The target is eukaryotic translation initiation factor 5A from flowering plants (Mesangiospermae).

Target sequence: MSDEEHHFESKADAGASKTFPQQAGTIRKNGYIVIKGRPCKVVEVSTSKTGKHGHAKCHFVAIDIFNGKKLEDIVPSSHNCDVPHVNRTDYQLIDISEDGFVSLLTENGNTKDDLKLPTDENLLNQIKSGFEEGKDLVVSVMSAMGEEQICALKDIGPKN

Starting minibinder sequence: SKIANEIGALFRFLAQLLRMENPNLDSLRVIFGYLIERMERFGGDAFDAPKYREIVRRVRSKAEFERLYDKLMRVFERLLRQ

Computed backbone of the complex, before any changes:
Amino acid sequence: MSDEEHHFESKADAGASKTFPQQAGTIRKNGYIVIKGRPCKVVEVSTSKTGKHGHAKCHFVAIDIFNGKKLEDIVPSSHNCDVPHVNRTDYQLIDISEDGFVSLLTENGNTKDDLKLPTDENLLNQIKSGFEEGKDLVVSVMSAMGEEQICALKDIGPKN
Amino acid sequence: SKIANEIGALFRFLAQLLRMENPNLDSLRVIFGYLIERMERFGGDAFDAPKYREIVRRVRSKAEFERLYDKLMRVFERLLRQ
């Protein structure tokens, strides 16, 4: 057996890992799971046993956190699922361009300008109305597995 | 009036950054760009946007940005009076 092959442990444990393993039986409603390569939020978990062995299986019904598509998976309770690292980051809204891109301000004073306004009509209208009134708006951005989206208008602020 | 509100907000963001000890100068440049665009729409021919775009492009220090902030604020106040 050759030990000269360079299997970097960091490839499997890379700090850039988009997911972490978690036993299926421990994943709860409102938790997250990867199904068919998509980051999803669990809306229903049911457990069933099959056969004489009593091996439990978890049936997940989940919603893709970005496109809203319903996805399902059935996984043995003792098996690991991939769970996405889901982050929510708040940014101050600096600017809305005519093409629908926004410029956001980080807490470190950096600008982020690669996101568009959300497609949800109510959220879109709230953001535009507050921006036009000159309000200090904070938006929440959800990120997972290399995708990002404005998902909420958070804390309009008392400074009218 | 809507554009004036947006201009007011941009000045507040610039002030927020300028209060930092070592603000990101590229971020300041971006936000000044937004401010100049809005002031162009607000002031029309009364605002020399090409001049201020060139100034923003050349500014290289916090102190220079502070002076530009003060200058554009005075220009905006003048535009509001017309």

Every structure and every effect on binding described here is a computer prediction, not a measurement.

The first mutant, p.Leu10Ile, scores far below the starting design, which serves as the initial reference. Leu10, in binder helix 1, only grazes target Ile94, yet with isoleucine the binder cannot be placed reliably. So light a contact does not explain the loss, although a β-branched side chain may fit the helix less well.

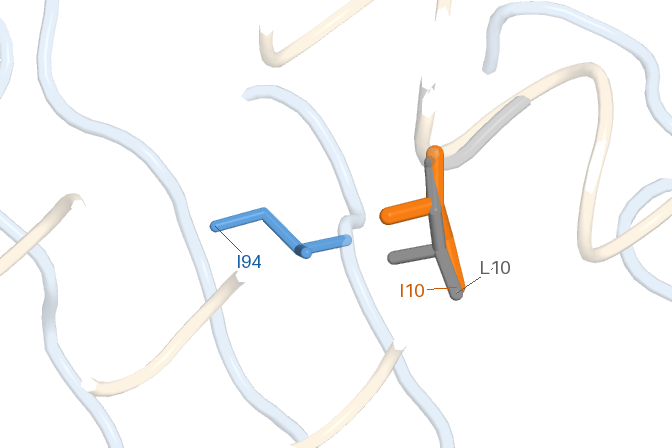
The p.Leu10Ile mutant is laid onto the reference pose near target Ile94, with the old side chain gray, the new one orange and the target blue. The close-ups each come from a single predicted structure, whose polar contacts are dashed; the text goes by what most predictions agree on, which may be fewer bonds.

At the same position, p.Leu10Gly is predicted to be strongly deleterious. The binding mode again becomes uncertain. Glycine removes the side chain beside target Ile94 and makes the backbone more flexible, so leucine may matter chiefly in supporting the binder's own structure.

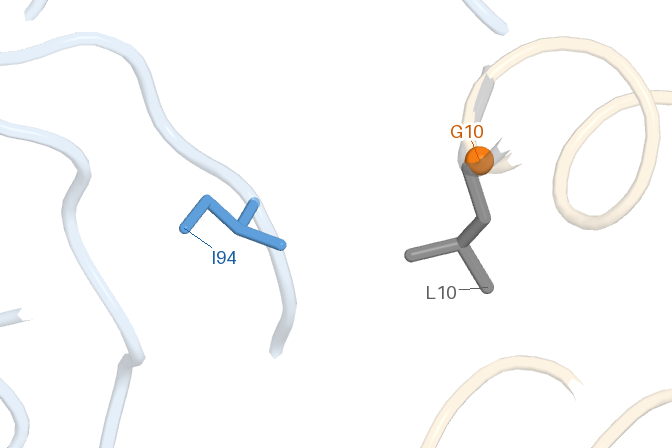
The p.Leu10Gly mutant is superimposed on the reference pose beside target Ile94.

The mutation p.Phe13Tyr is predicted to be harmful. In the reference, Phe13 of helix 1 rests against target Gln92, Leu93 and Ile94, whereas the mutant has no dependable placement. The added hydroxyl probably suits this patch of strand poorly, since it needs both room and a hydrogen-bond partner.

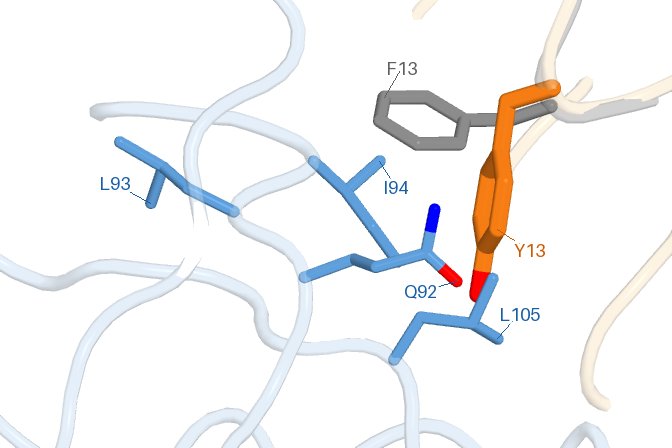
The p.Phe13Tyr mutant is overlaid on the reference pose, with target Gln92, Leu93, Ile94 and Leu105.

In the loop after binder helix 1, p.Asn22Glu scores far below the reference. Asn22 has no persistent contact with the target, so contacts cannot explain why the modelled complex becomes uncertain. Asparagine often stabilizes turns, and it may help to position the neighboring helices.

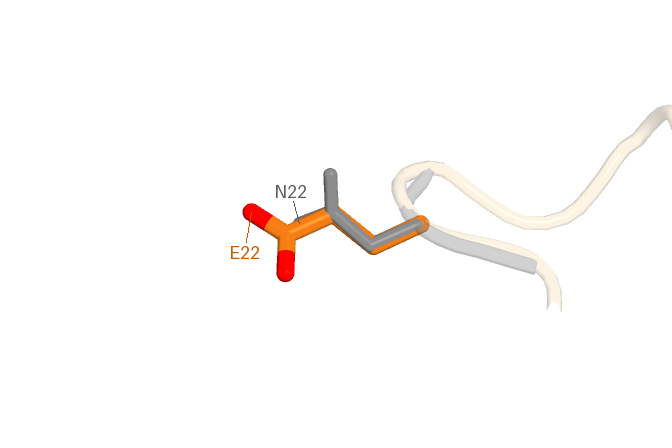
The p.Asn22Glu mutant is laid onto the reference pose, with no target residue near enough to draw.

In binder helix 2, p.Tyr34Phe is predicted to be beneficial. Tyr34 lies against target Ile94, Asp95 and Ser103 and forms a hydrogen bond with that serine. Phenylalanine gives up the bond but keeps the packing, which suggests that the hydroxyl does not repay the cost of leaving water. This mutant becomes the reference.

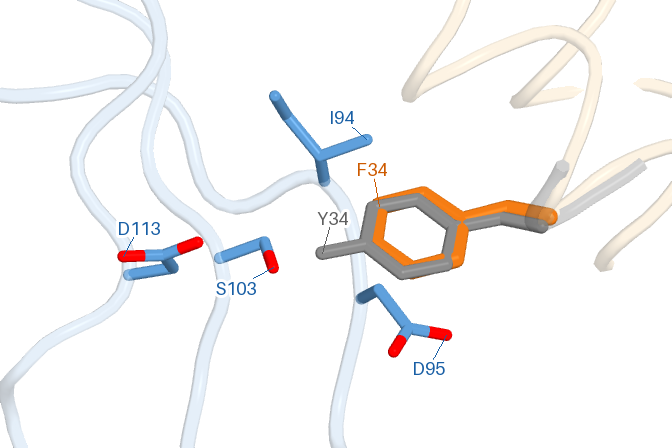
The mutation p.Tyr34Phe is shown with target Ile94, Asp95, Ser103 and Asp113.

With p.Glu6Gln added in helix 1, the design scores far above the reference. Glu6 leans on target Phe131, whereas Gln6 lies against target Glu132 and hydrogen-bonds to its backbone. Binder Asn5 also gains a hydrogen bond to the backbone of target Glu133. The neutral amide can donate a hydrogen bond and probably relieves repulsion from this acidic helix. The mutation is carried forward alongside Phe34.

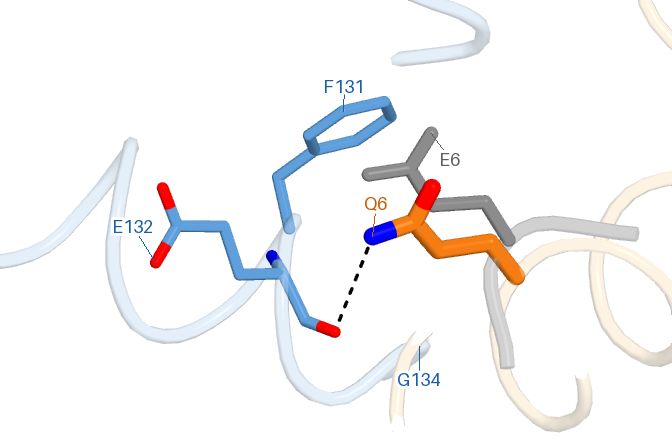
The mutation p.Glu6Gln is shown beside target Phe131, Glu132 and Gly134.

The mutant p.Phe34His is predicted to be very harmful. Histidine hydrogen-bonds to target Asp95 and Ser103 and still touches both, but loses phenylalanine's contact with target Ile94. Elsewhere, binder Gln6 shifts its packing from target Glu132 to Phe131, and binder Val30 meets target Thr111. The new polar bonds apparently cannot compensate for placing a polar ring at a partly hydrophobic site.

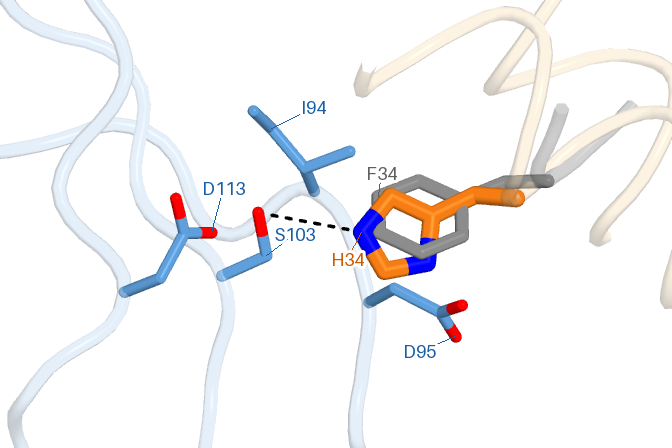
The mutation p.Phe34His appears with target Ile94, Asp95, Ser103 and Asp113.

A double mutant in helix 2, p.Ser27Arg with p.Phe34Tyr, scores far below the reference. The small Ser27 hydrogen-bonds to the backbone of target Gly109 and Thr111, a close approach that arginine may be too bulky to make. Tyrosine restores the hydroxyl that was less favorable earlier. No reliable complex emerges, and the share of the loss due to arginine is not isolated.

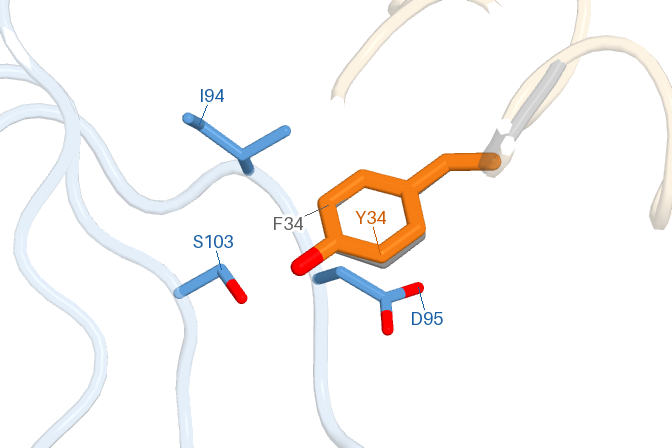
The mutation p.Phe34Tyr is shown with the mutant laid onto the reference pose, near target Ile94, Asp95 and Ser103.

Together, p.Lys2Arg and p.Leu17Trp in helix 1 are predicted to be highly deleterious. In the reference, Lys2 touches target Glu132 and Leu17 meets target Leu105, but the mutant's position on the target is uncertain. Arginine preserves the charge, so crowding by tryptophan is the likelier cause, though the pair does not separate the two effects.

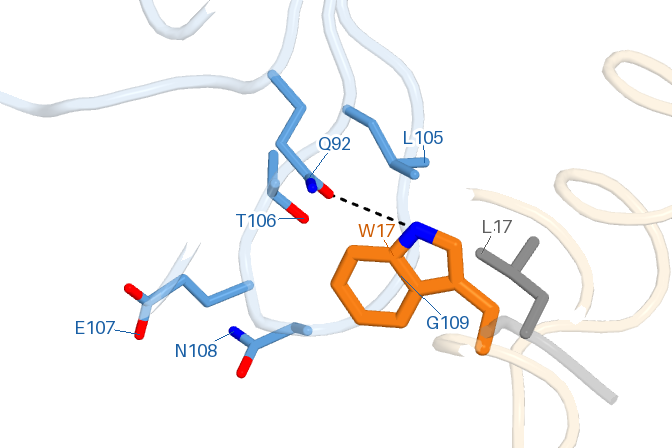
The mutation p.Leu17Trp is shown with target Gln92 and the stretch from Leu105 to Gly109.

Combining p.Phe13Leu in helix 1 with p.Asn24Pro in the following loop is predicted to be helpful. Leu13 keeps the contacts with target Gln92 and Ile94 but not Leu93. Pro24 trades a hydrogen bond to target Asn110 for packing against target Gly109. Binder Ala9 now reaches target Gly134, while binder Ser27 loses its bond to the backbone of target Thr111. A smaller side chain and a stiffer loop may let the binder settle differently, but neither mutation can be credited alone. Both enter the reference.

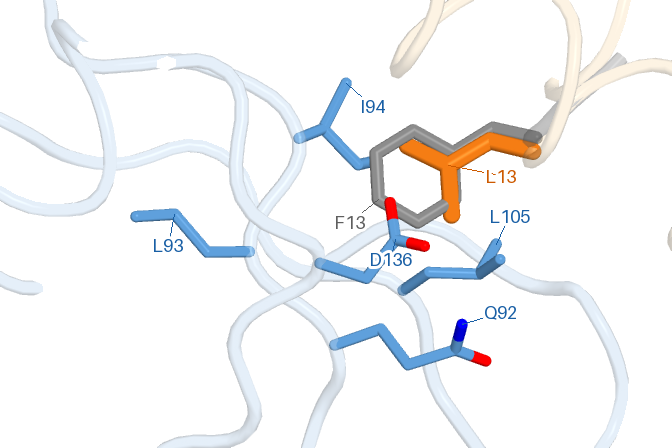
The mutation p.Phe13Leu is shown among target Gln92, Leu93, Ile94, Leu105 and Asp136.

Near the start of helix 1, p.Lys2Asn is predicted to be neutral. Asparagine rests against target Glu132 as lysine does, so the positive charge seems to add little here. The reference keeps Lys2.

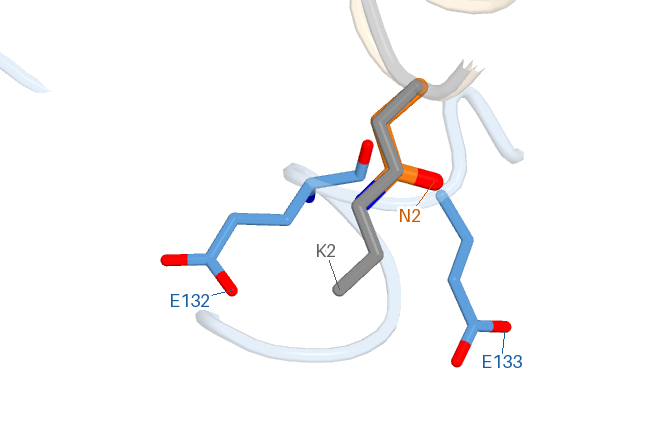
The mutation p.Lys2Asn appears beside target Glu132 and Glu133.

The mutant p.Ala46Gly scores about level with the reference. Neither residue makes a lasting contact with the target, and this binder loop apparently tolerates the loss of a methyl group. Ala46 is retained.

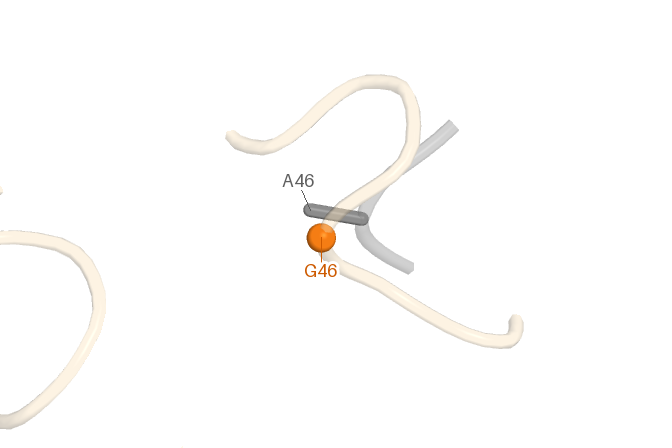
The mutation p.Ala46Gly is shown with no target residue close enough to draw.

In helix 2, p.Phe34Gln is predicted to be severely deleterious. The ring that covers target Ile94, Asp95 and Ser103 gives way to a flexible amide, and the binder no longer has a well-defined placement. As with histidine, a polar side chain seems a poor substitute for nonpolar surface at this position.

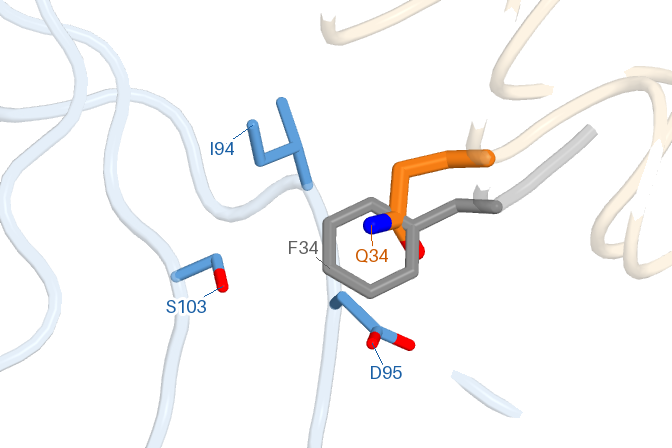
The mutation p.Phe34Gln is shown with target Ile94, Asp95 and Ser103.

The helix 1 mutant p.Arg12Val scores far below the reference. Arg12 forms a salt bridge with target Asp136 and a hydrogen bond to the backbone of target Gly134. Valine, short and uncharged, makes neither and merely brushes Asp136. Losing this hold on the target loop probably accounts for the drop.

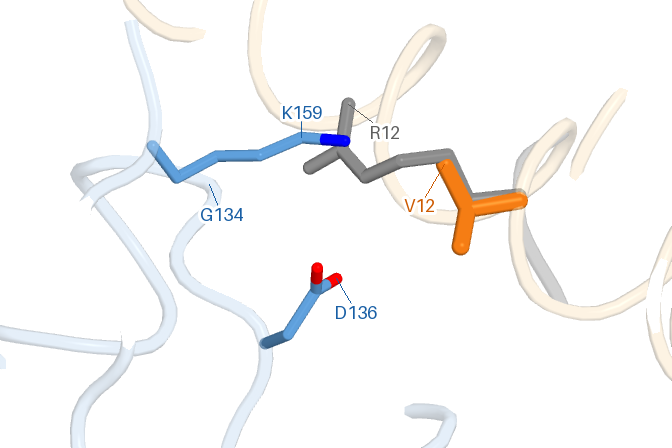
The mutation p.Arg12Val is shown near target Gly134, Asp136 and Lys159.

Also in helix 1, p.Leu10Glu is predicted to be very harmful. Leu10 still makes only glancing contact with target Ile94, and glutamate leaves the binding mode unresolved. Branched, minimal and charged replacements all fare badly, which suggests that leucine's shape and hydrophobicity serve a structural role that its target contacts do not reveal.

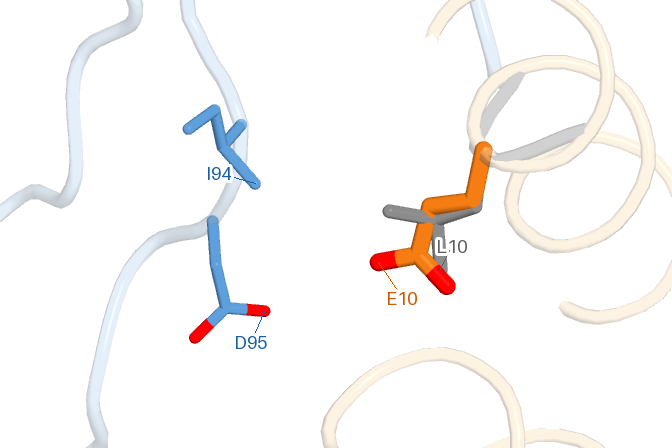
The p.Leu10Glu mutant is superimposed on the reference pose near target Ile94 and Asp95.

The mutation p.Phe34Val is predicted to be harmless, with no clear gain. Of phenylalanine's partners on the target, valine keeps Asp95 and loses Ile94 and Ser103, while binder Val30 picks up a contact with target Thr111. Set beside tyrosine, histidine and glutamine, this result suggests that nonpolar character matters more here than a ring or direct contact with Ile94. Phe34 stays in the reference.

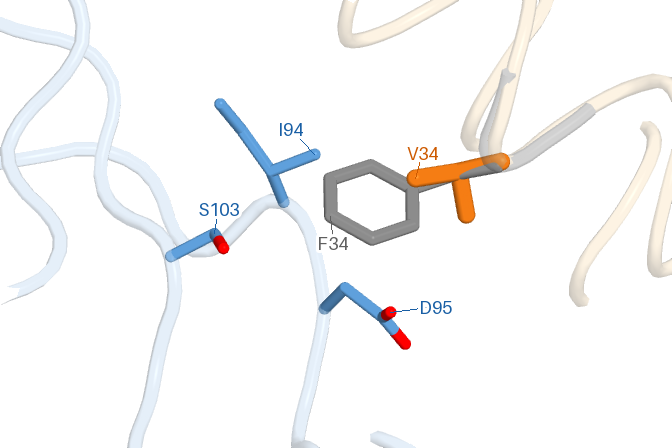
The mutation p.Phe34Val appears with target Ile94, Asp95 and Ser103.

The best design of the series carries p.Glu6Gln, p.Phe13Leu, p.Asn24Pro and p.Tyr34Phe. It scores far above the starting design, and its interface is predicted with confidence.

Final sequence: SKIANQIGALFRLLAQLLRMENPPLDSLRVIFGFLIERMERFGGDAFDAPKYREIVRRVRSKAEFERLYDKLMRVFERLLRQ

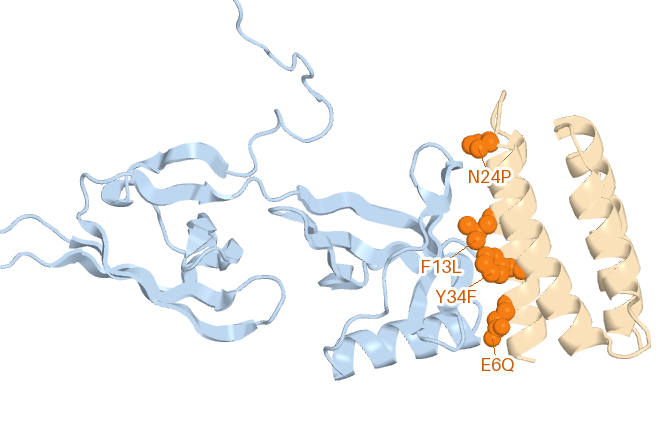
The whole final complex shows the target in pale blue and the binder in pale orange, with side chains that differ from the start as orange spheres.

Against this target, the predictions favor a nonpolar center laid across the strands that bear target Ile94 and Leu105. Binder Leu13, Leu17, Ile31 and Phe34 supply it. Position 34 does about equally well with phenylalanine or valine, while leucine at 13 is favored in combination with proline at 24, which sits against target Gly109.

Around this center, the predictions favor polar groups matched to an acidic surface and its exposed backbone. The clearest cases are a neutral amide at binder position 6, facing target Glu132, and arginine at 12, reaching target Gly134 and Asp136. The modelled interface also includes hydrogen bonds from binder Asn5, Gln16 and Ser27 to target Glu133, Gln92 and Gly109, respectively, and a salt bridge from binder Arg38 to target Asp95, although no single mutant tests these residues.

Binder positions 2 and 46 tolerate the substitutions tried, but Leu10 and Asn22 are best kept despite having little or no target contact. The predictions argue against a negative charge at 6, tyrosine at 13 and polar side chains at 34, even those that form hydrogen bonds. Less certainly, because the evidence comes from double mutants, they also disfavor added bulk at 17 and 27.